The starting design is an antibody Fv directed at a general stress protein from Bacteroidota.

Target sequence: MNWIPLTSENQLQEIITGSAEAPVMIFKHSTRCSISSTALSRLERNWNESEMAIKTVYLDLLAYRPVSAQIENLLHVEHQSPQAILIKNGKSIWDGSHYDIQYDAIKKALGK

Starting heavy chain (HC) and light chain (LC): VH: QITLKESGPTLVKPTQTLTLTCTVSGFSVTEYAVHWIRQPPGKALEWLGVIDDEGEKHYNAAFMSRLTITKDNSKNQVVLTMNNMDPVDTATYYCARGGELGFAFAYWGQGTLVTVSS VL: DIQMTQSPSSLSASVGDRVTITCKASQDVVDYLAWYQQKPGKAPKLLIYDASNRATGVPDRFSGSGYGTDFTFTISSLQPEDIATYFCQQTFGLPITFGQGTKLEIK

The two are predicted to dock like this:
């Protein structure tokens, strides 16, 4: 997987706007949390690039708390840690945390 | 060295409330989830619930109406409370550390046998 | 809930034999599956996680494979100390569920 770091509120707005052309996934990662690290590892290990050609975006929750708060405000998704959010046409169409963060769940949410 | 240890009563009467304490050492309950899992004699393990590093709780629906899991971060302890005990609840009760190794349980307490009888 | 069904429920084998135990999930669990060894009166010991990864300190004779619903646990050359009950666990979702176990005895 090729992660794009999310580090600013302006970049977040660009990602949300760009989701009208192609779906985007944001992974909110707590870098000190073993649950978050395990969820990330599972997702990366099972990700199939030939099936899933979407933009994957990574947010360091500890370093960029204002950006994390803006995600909740703009997408109307209650904050969780870790959390994956799938964005299409400027809206959240799926989110999951902990055990719910799975490649097949994201694939199903996209209708693939 | 990472350890978990269950403590509490080993004999409980039907209808009484069971309270078990898991005391952990070698890690913080603010960094790892702690699960409660039981094993009736000669039977499969049954997952009861979890409290994660941030304090979020998830319970097995089969026990949800009478199960509470709490923690005390300053004491590094996780507490299981189960109301209305019945003889079918006789089991060895384990706490285990989760949140690593594909969410498998690499570290278990020794277990405590709780017998529910008149 | 995801039901985990093991096969066989018990088996007996000789030292040096290859032993195979299977685990079937009632739905697709990807490779989110663990295997445990449990000796009488002891807590379970993790052997395999994510279907095929050996936990730290677990001997090479223990291995796992599978994907989706069908999983296999293998002991390549049975040793006397391998007398135990073995069981699988899905780590796909809550509630966490376990197989009923396979009791392994040595002739």
């Amino acid at each position: 997987m090729n992660w794009i770091p999310l580090t600013s509120e302006n970049q977040l707005q660009e990602i949300i706007t760009g989701s009208a052309e192609a779906p985007v996934m944001i992974f909110k990662h707590s870098t000190r949390c073993s649950i978050s690290s395990t969820a990330l590892s599972r997702l990366e290990r099972n990700w199939n690039e030939s099936e899933m050609a979407i933009k994957t975006v990574y947010l360091d929750l500890l370093a960029y708390r204002p950006v994390s708060a803006q995600i909740e405000n703009l997408l109307h998704v209650e904050h969780q840690s870790p959390q994956a959010i799938l964005i299409k046409n400027g809206k959240s169409i799926w989110d999951g945390s902990h055990y719910d963060i799975q490649y097949d769940a994201i694939k199903k949410a996209l209708g693939k | 060295q990472i350890t978990l240890k269950e403590s509490g009563p080993t004999l409980v009467k039907p209808t009484q409330t069971l309270t078990l304490t898991c005391t952990v050492s070698g890690f913080s309950v603010t960094e790892y989830a702690v699960h409660w899992i039981r094993q009736p004699p000669g039977k499969a393990l049954e997952w009861l619930g979890v409290i994660d590093d941030e304090g979020e709780k998830h319970y097995n629906a089969a026990f949800m109406s009478r199960l509470t899991i709490t923690k005390d971060n300053s004491k590094n302890q996780v507490v299981l409370t189960m109301n209305n005990m019945d003889p079918v609840d006789t089991a060895t009760y384990y706490c285990a550390r989760g949140g690593e190794l594909g969410f498998a349980f690499a570290y278990w307490g020794q277990g405590t046998l709780v017998t529910v009888s008149s | 809930d995801i039901q985990m069904t093991q096969s066989p429920s018990s088996l007996s084998a000789s030292v040096g034999d290859r032993v195979t135990i299977t685990c079937k999930a009632s739905q697709d669990v990807v490779d989110y599956l663990a295997w445990y060894q449990q000796k009488p009166g002891k807590a379970p010991k993790l052997l395999i996680y994510d279907a095929s990864n050996r936990a730290t300190g677990v001997p090479d004779r223990f291995s796992g494979s599978g994907y989706g619903t069908d999983f296999t646990f293998t002991i390549s050359s049975l040793q006397p100390e391998d007398i135990a009950t073995y069981f699988c666990q899905q780590t796909f979702g809550l509630p966490i569920t376990f197989g009923q176990g396979t009791k392994l005895e040595i002739k």

Structures and outcomes alike are computed rather than measured, with each mutation's effect inferred from how a model rates the predicted interface. Numbering is sequential along each chain, and residues without an HC or LC prefix belong to the target.

The third HC loop lies against a target helix, where HC G99 forms backbone hydrogen bonds with S34, I35 and T38, and HC F103 rests among I35, T38, R42 and the loop residue Y99. LC L94 and LC I96 also meet Y99, while HC D52 hydrogen-bonds to H98. Further along the helix, LC T91 hydrogen-bonds to R42 and LC Y32 to N46, and LC D31 and LC D50 form salt bridges with R45. This design is the initial template, meaning the best design so far, from which each variant is made.

## Variant 1

Binding is examined for Y to Q at LC position 32 with I to Y at LC position 96, and the prediction is a large loss relative to the template. LC Y32 lies against R42 and Q102 while bonding to N46, and LC I96 touches Y99. Glutamine lacks the ring's broad surface and tyrosine may crowd Y99, but the variant has no reliable pose to support either explanation.

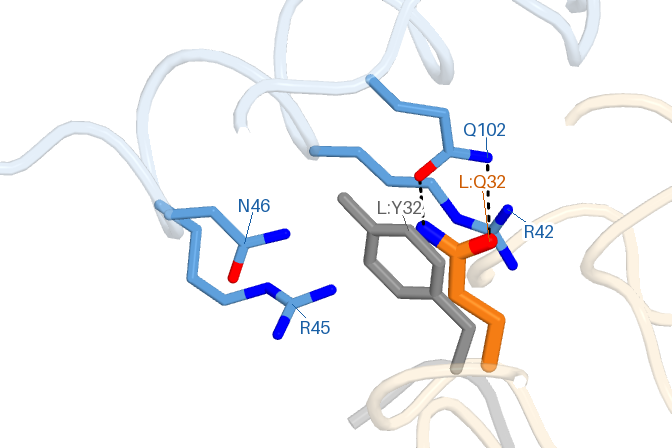
Y to Q at LC position 32, with the old side chain gray, the new one orange, and target residues R42, R45, N46 and Q102 blue. Throughout, dashed lines are the polar contacts of just the one model drawn; some don't hold up in repeat predictions, and the text doesn't count them.

## Variant 2

After F to T at HC position 103, the binder is predicted to hold the target far more loosely than the template does. The phenyl ring spans I35, T38, R42 and Y99. The variant cannot be placed with confidence, but a small, polar threonine probably leaves that space unfilled.

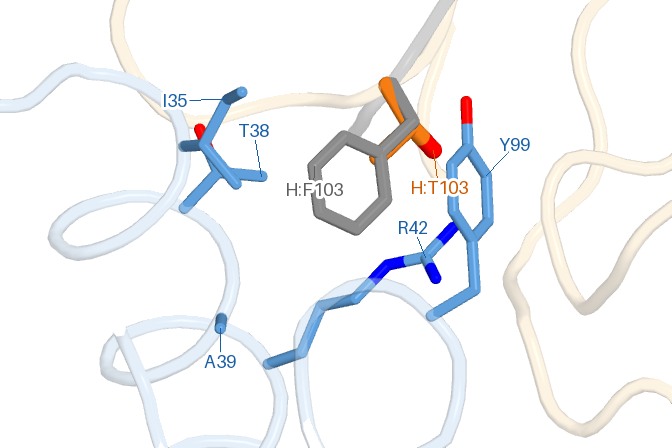
F to T at HC position 103, overlaid on the template pose beside I35, T38, R42 and Y99.

## Variant 3

With D to Y at LC position 31 and F to D at LC position 92, the variant is expected to bind far less tightly than the template. Its pose is uncertain. Tyrosine cannot keep the salt bridge to R45, and aspartate replaces a ring resting on Q102 with a charge that D104 may repel.

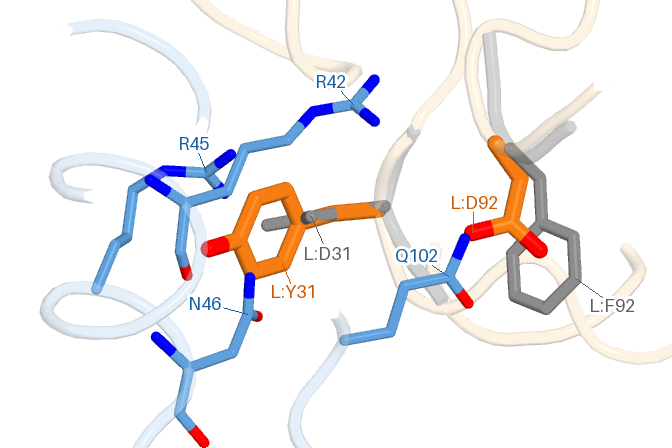
D to Y at LC position 31 and F to D at LC position 92, overlaid on the template pose beside R42, R45, N46 and Q102.

## Variant 4

Grafting D to F at HC position 53 and F to Q at HC position 103 onto the template greatly loosens its predicted grip. No dependable pose emerges. HC D53 only grazes C33 and I35, so losing the well-surrounded HC F103 ring is the likelier cause.

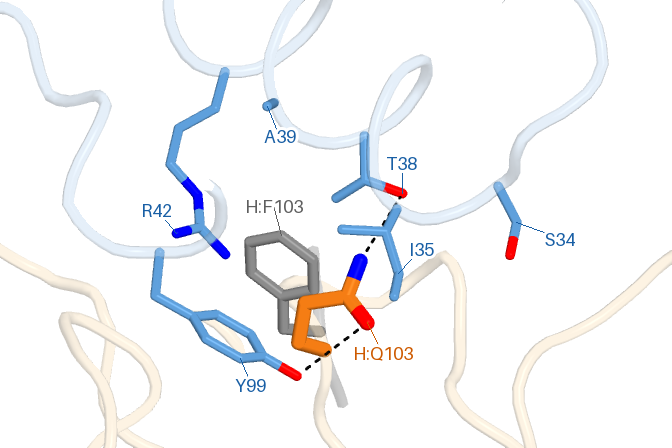
F to Q at HC position 103, with I35, T38, R42 and Y99.

## Variant 5

Set against the template, E to V at HC position 54 with G to A at HC position 99 gives weaker predicted binding. HC E54 merely brushes S81, whereas HC G99 bonds directly to the helix. Without a trustworthy pose, the loss remains unexplained.

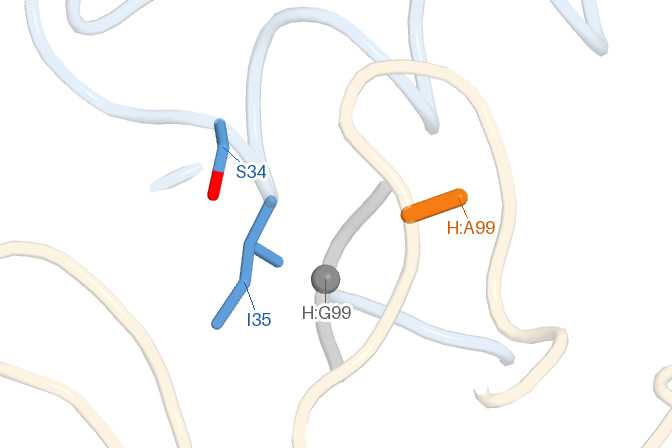
G to A at HC position 99, overlaid on the template pose beside S34 and I35.

## Variant 6

For G to E at HC position 102 with D to Y at LC position 31, the computed result is a large loss of binding. In the template, HC G102 makes a backbone hydrogen bond to R42 and LC D31 pairs with R45. The new arrangement is unresolved, but glutamate may crowd the loop, while tyrosine forfeits the charge pair.

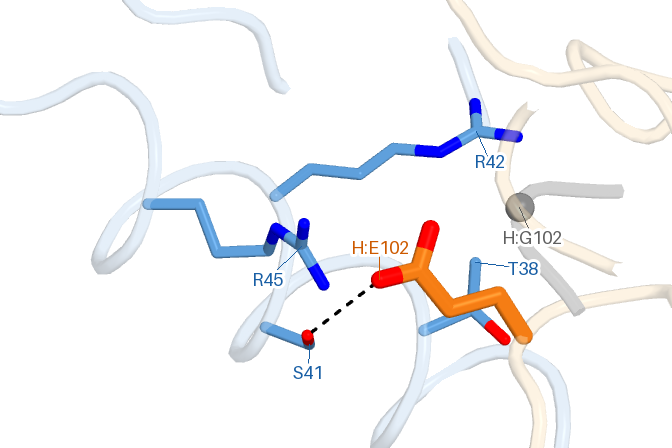
G to E at HC position 102, with T38, S41, R42 and R45.

## Variant 7

After G to D at HC position 99, the modelled binder holds on far more tightly, and this variant becomes the template. The aspartate packs against I35 and keeps the backbone bond to T38, and HC E100 now rests on S34. The glycine's bonds to S34 and I35 disappear, as does some hydrogen bonding to R42 from HC G102 and LC T91. Closer packing of the loop against the helix may outweigh these losses, and no salt bridge points to a need for the charge.

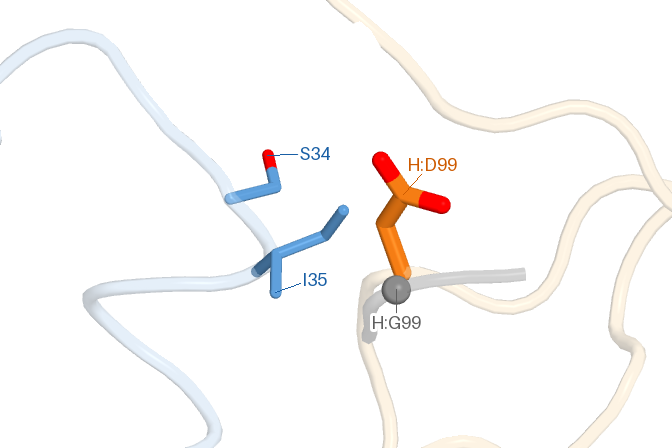
G to D at HC position 99, with S34 and I35.

## Variant 8

Taken alone, F to S at HC position 103 is expected to leave binding far weaker than the template's. The ring here contacts A39 as well as I35, T38, R42 and Y99. Serine yields no credible pose and, like threonine, is probably too small and polar to substitute.

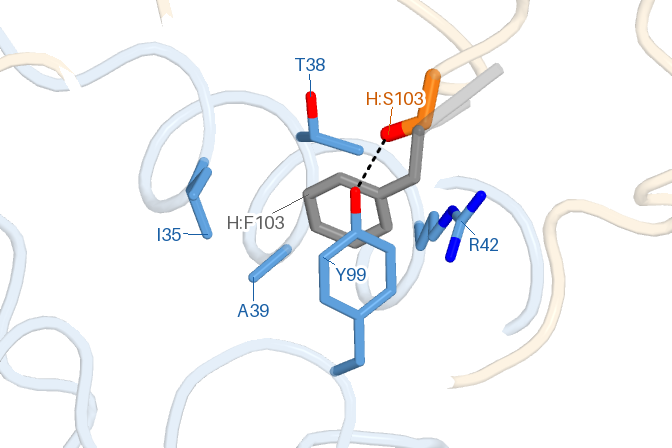
F to S at HC position 103, with I35, T38, A39, R42 and Y99.

## Variant 9

Introducing Y to Q at LC position 32 and G to Y at LC position 93 sharply loosens the modelled grip. The LC Y32 ring covers R42, N46 and Q102, while LC G93 skims Y99. Removing that ring again accompanies a large loss and an uncertain pose, although added bulk near Y99 could contribute.

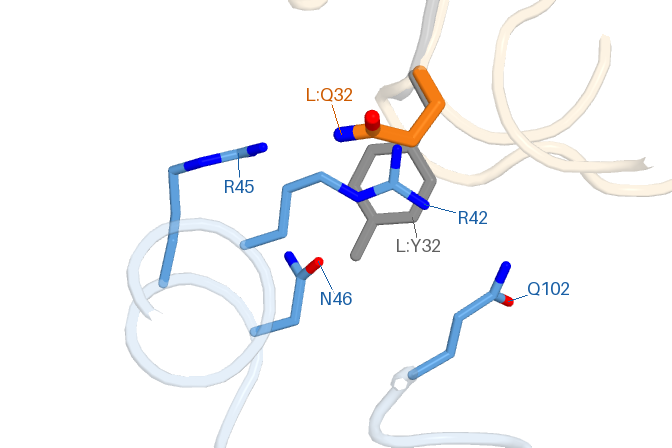
Y to Q at LC position 32, overlaid on the template pose beside R42, R45, N46 and Q102.

## Variant 10

Compared with the template, D to E at HC position 99 with F to D at HC position 103 is predicted to bind far worse. Glutamate lengthens a side chain resting on I35, and aspartate puts charge where the ring was packed. The pose is unreliable, but earlier variants suggest that losing the ring would suffice.

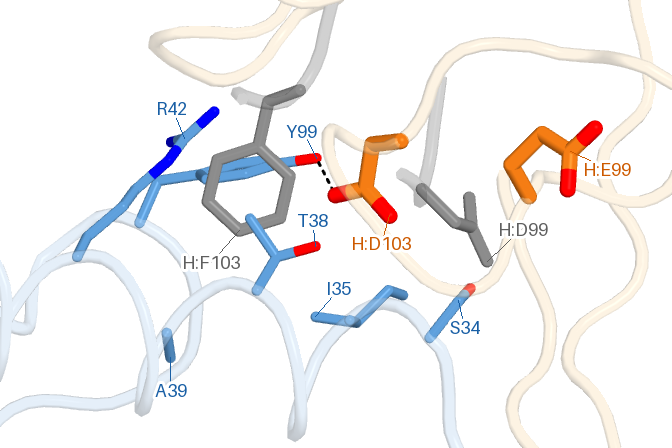
D to E at HC position 99 and F to D at HC position 103, with S34, I35, T38, R42 and Y99.

## Variant 11

Binding is examined for F to K at LC position 92 with I to F at LC position 96, and the prediction is a gain, so both enter the template. LC K92 preserves the contacts with Q102 and adds a backbone bond to R42 and a salt bridge with D104. LC F96 keeps the packing against Y99, which gains a hydrogen bond with HC H35. Charge pairing and aromatic packing are both plausible contributors, but their effects cannot be separated.

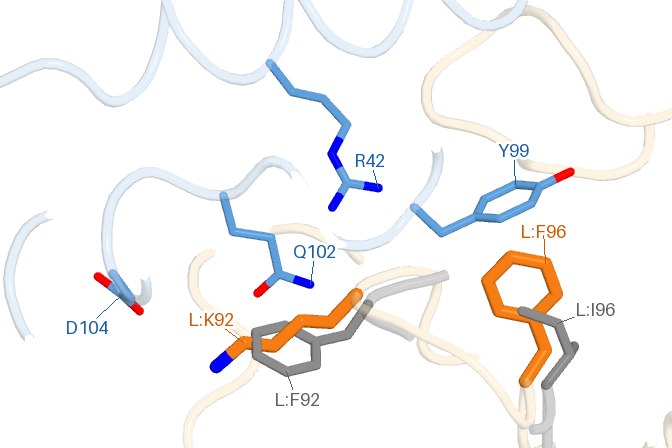
F to K at LC position 92 and I to F at LC position 96, with R42, Y99, Q102 and D104.

## Variant 12

After E to L at HC position 100 and D to M at LC position 31, the predicted hold is far looser than the template's. HC L100 still rests on S34, while LC M31 trades the R45 salt bridge for packing against R45 and N46. New HC contacts with C33, S34 and I35 do not compensate. The lost charge pair is a likely cause, though the HC mutation may share responsibility.

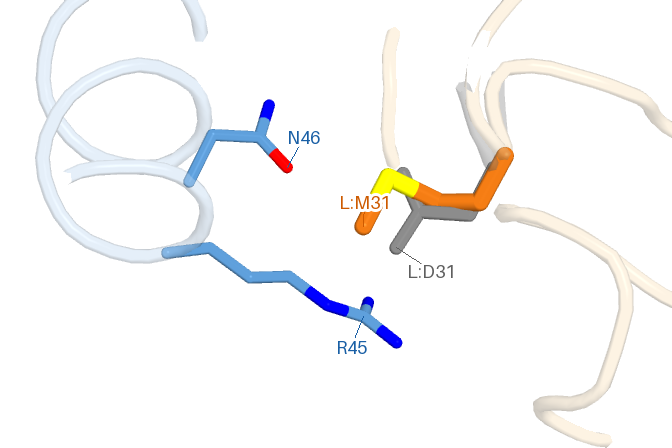
D to M at LC position 31, with R45 and N46.

## Variant 13

With E to K at HC position 56 and H to F at HC position 58, the variant is expected to bind more tightly, and it becomes the template. HC K56 hydrogen-bonds to Q80, which the glutamate scarcely reaches. HC F58 lies against H98 and Y99, whereas the histidine has no lasting contact. Together they appear to extend the interface over the target's loops, although the bond between HC H35 and Y99 is lost.

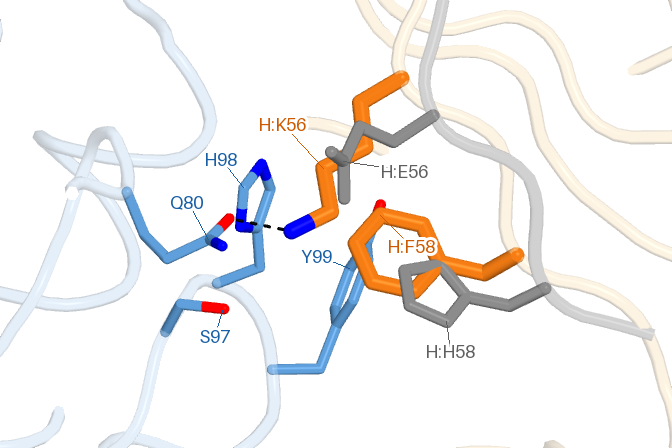
E to K at HC position 56 and H to F at HC position 58, with Q80, S97, H98 and Y99.

## Variant 14

Grafting on D to L at HC position 99 and G to S at LC position 93 leaves the predicted grip about unchanged, and the template is retained. Leucine gives up the aspartate's contacts with S34, I35 and T38, and LC S93 remains peripheral. Some LC contacts with R42 and N46 also lapse. New packing of HC D53 on C33, HC K56 on H98 and HC L101 on S37 may make up the difference.

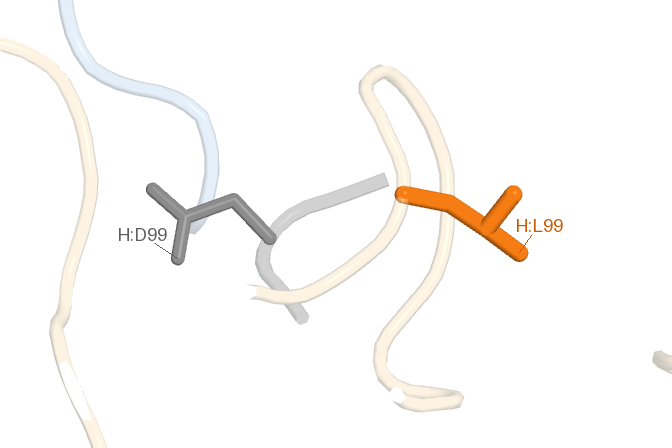
D to L at HC position 99, with the template overlaid on the variant's pose.

## Variant 15

Relative to the template, D to F at HC position 99 with K to Q at LC position 92 gives weaker computed binding. HC F99 finds no stable contact, although HC A33, HC D53 and HC L101 gain packing. LC Q92 hydrogen-bonds to Q102 but loses the D104 salt bridge and the backbone bond to R42. Because variant 14 tolerates similar changes while keeping that salt bridge, its loss is the more probable cause.

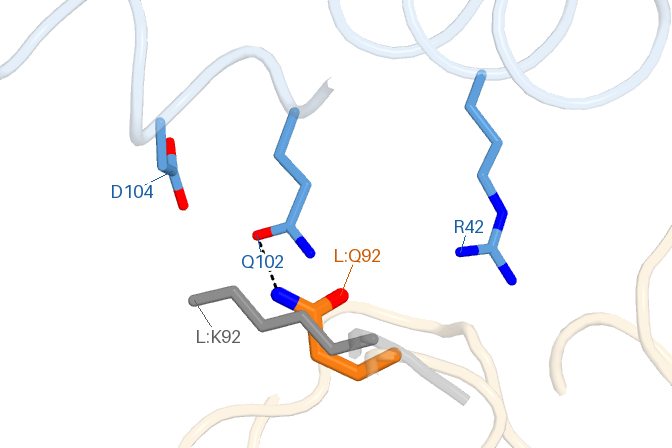
K to Q at LC position 92, with R42, Q102 and D104.

## Variant 16

For G to S at HC position 102, the predicted result is a loss of binding relative to the template. Glycine lightly touches T38 and R42, and serine only T38. HC D99 loses its packing on S34 and I35, even as other HC residues gain contacts nearby. A side chain here may therefore alter how the loop sits.

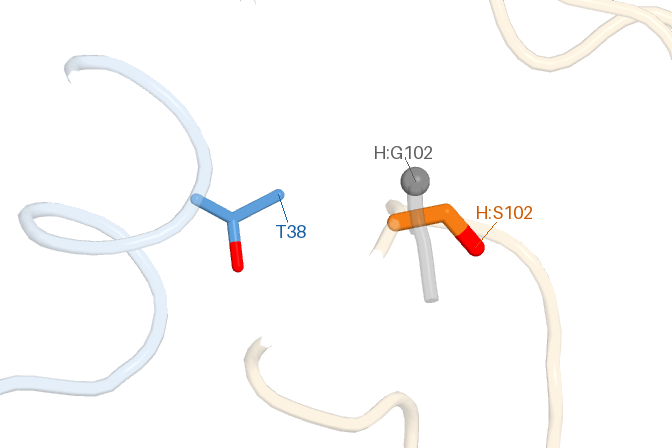
G to S at HC position 102, with T38.

## The resulting interface

Variant 13 is the best design overall, with a confidently modelled interface and far stronger predicted binding than the start. It carries E to K at position 56, H to F at position 58 and G to D at position 99 in HC, and F to K at position 92 and I to F at position 96 in LC.

Final sequence: VH: QITLKESGPTLVKPTQTLTLTCTVSGFSVTEYAVHWIRQPPGKALEWLGVIDDEGKKFYNAAFMSRLTITKDNSKNQVVLTMNNMDPVDTATYYCARGDELGFAFAYWGQGTLVTVSS VL: DIQMTQSPSSLSASVGDRVTITCKASQDVVDYLAWYQQKPGKAPKLLIYDASNRATGVPDRFSGSGYGTDFTFTISSLQPEDIATYFCQQTKGLPFTFGQGTKLEIK

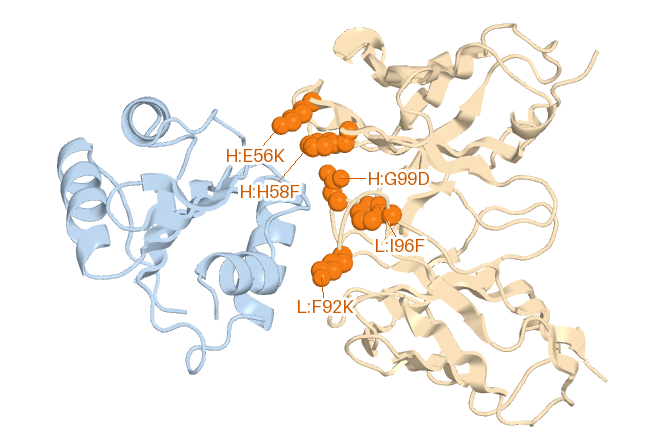
The final complex, with the target pale blue, the binder pale orange, and side chains that differ from the start as orange spheres.

The predictions favor an aromatic core, with HC F103 between the helix and Y99, HC F58 and LC F96 also against Y99, and LC Y32 over R42 and N46. Around it they favor complementary polar groups: acids at LC positions 31 and 50 for R45, lysine at LC position 92 for D104, and a hydrogen-bonding lysine at HC position 56 for Q80. Apart from HC F103, these preferences rest on paired mutations or on contacts alone. At HC position 99, aspartate is much preferred to glycine, though leucine is tolerated in one pairing. The changes to avoid are polar or charged replacements for HC F103, a side chain at HC position 102 and, less certainly, loss of the LC Y32 ring or of the charges facing R45 and D104.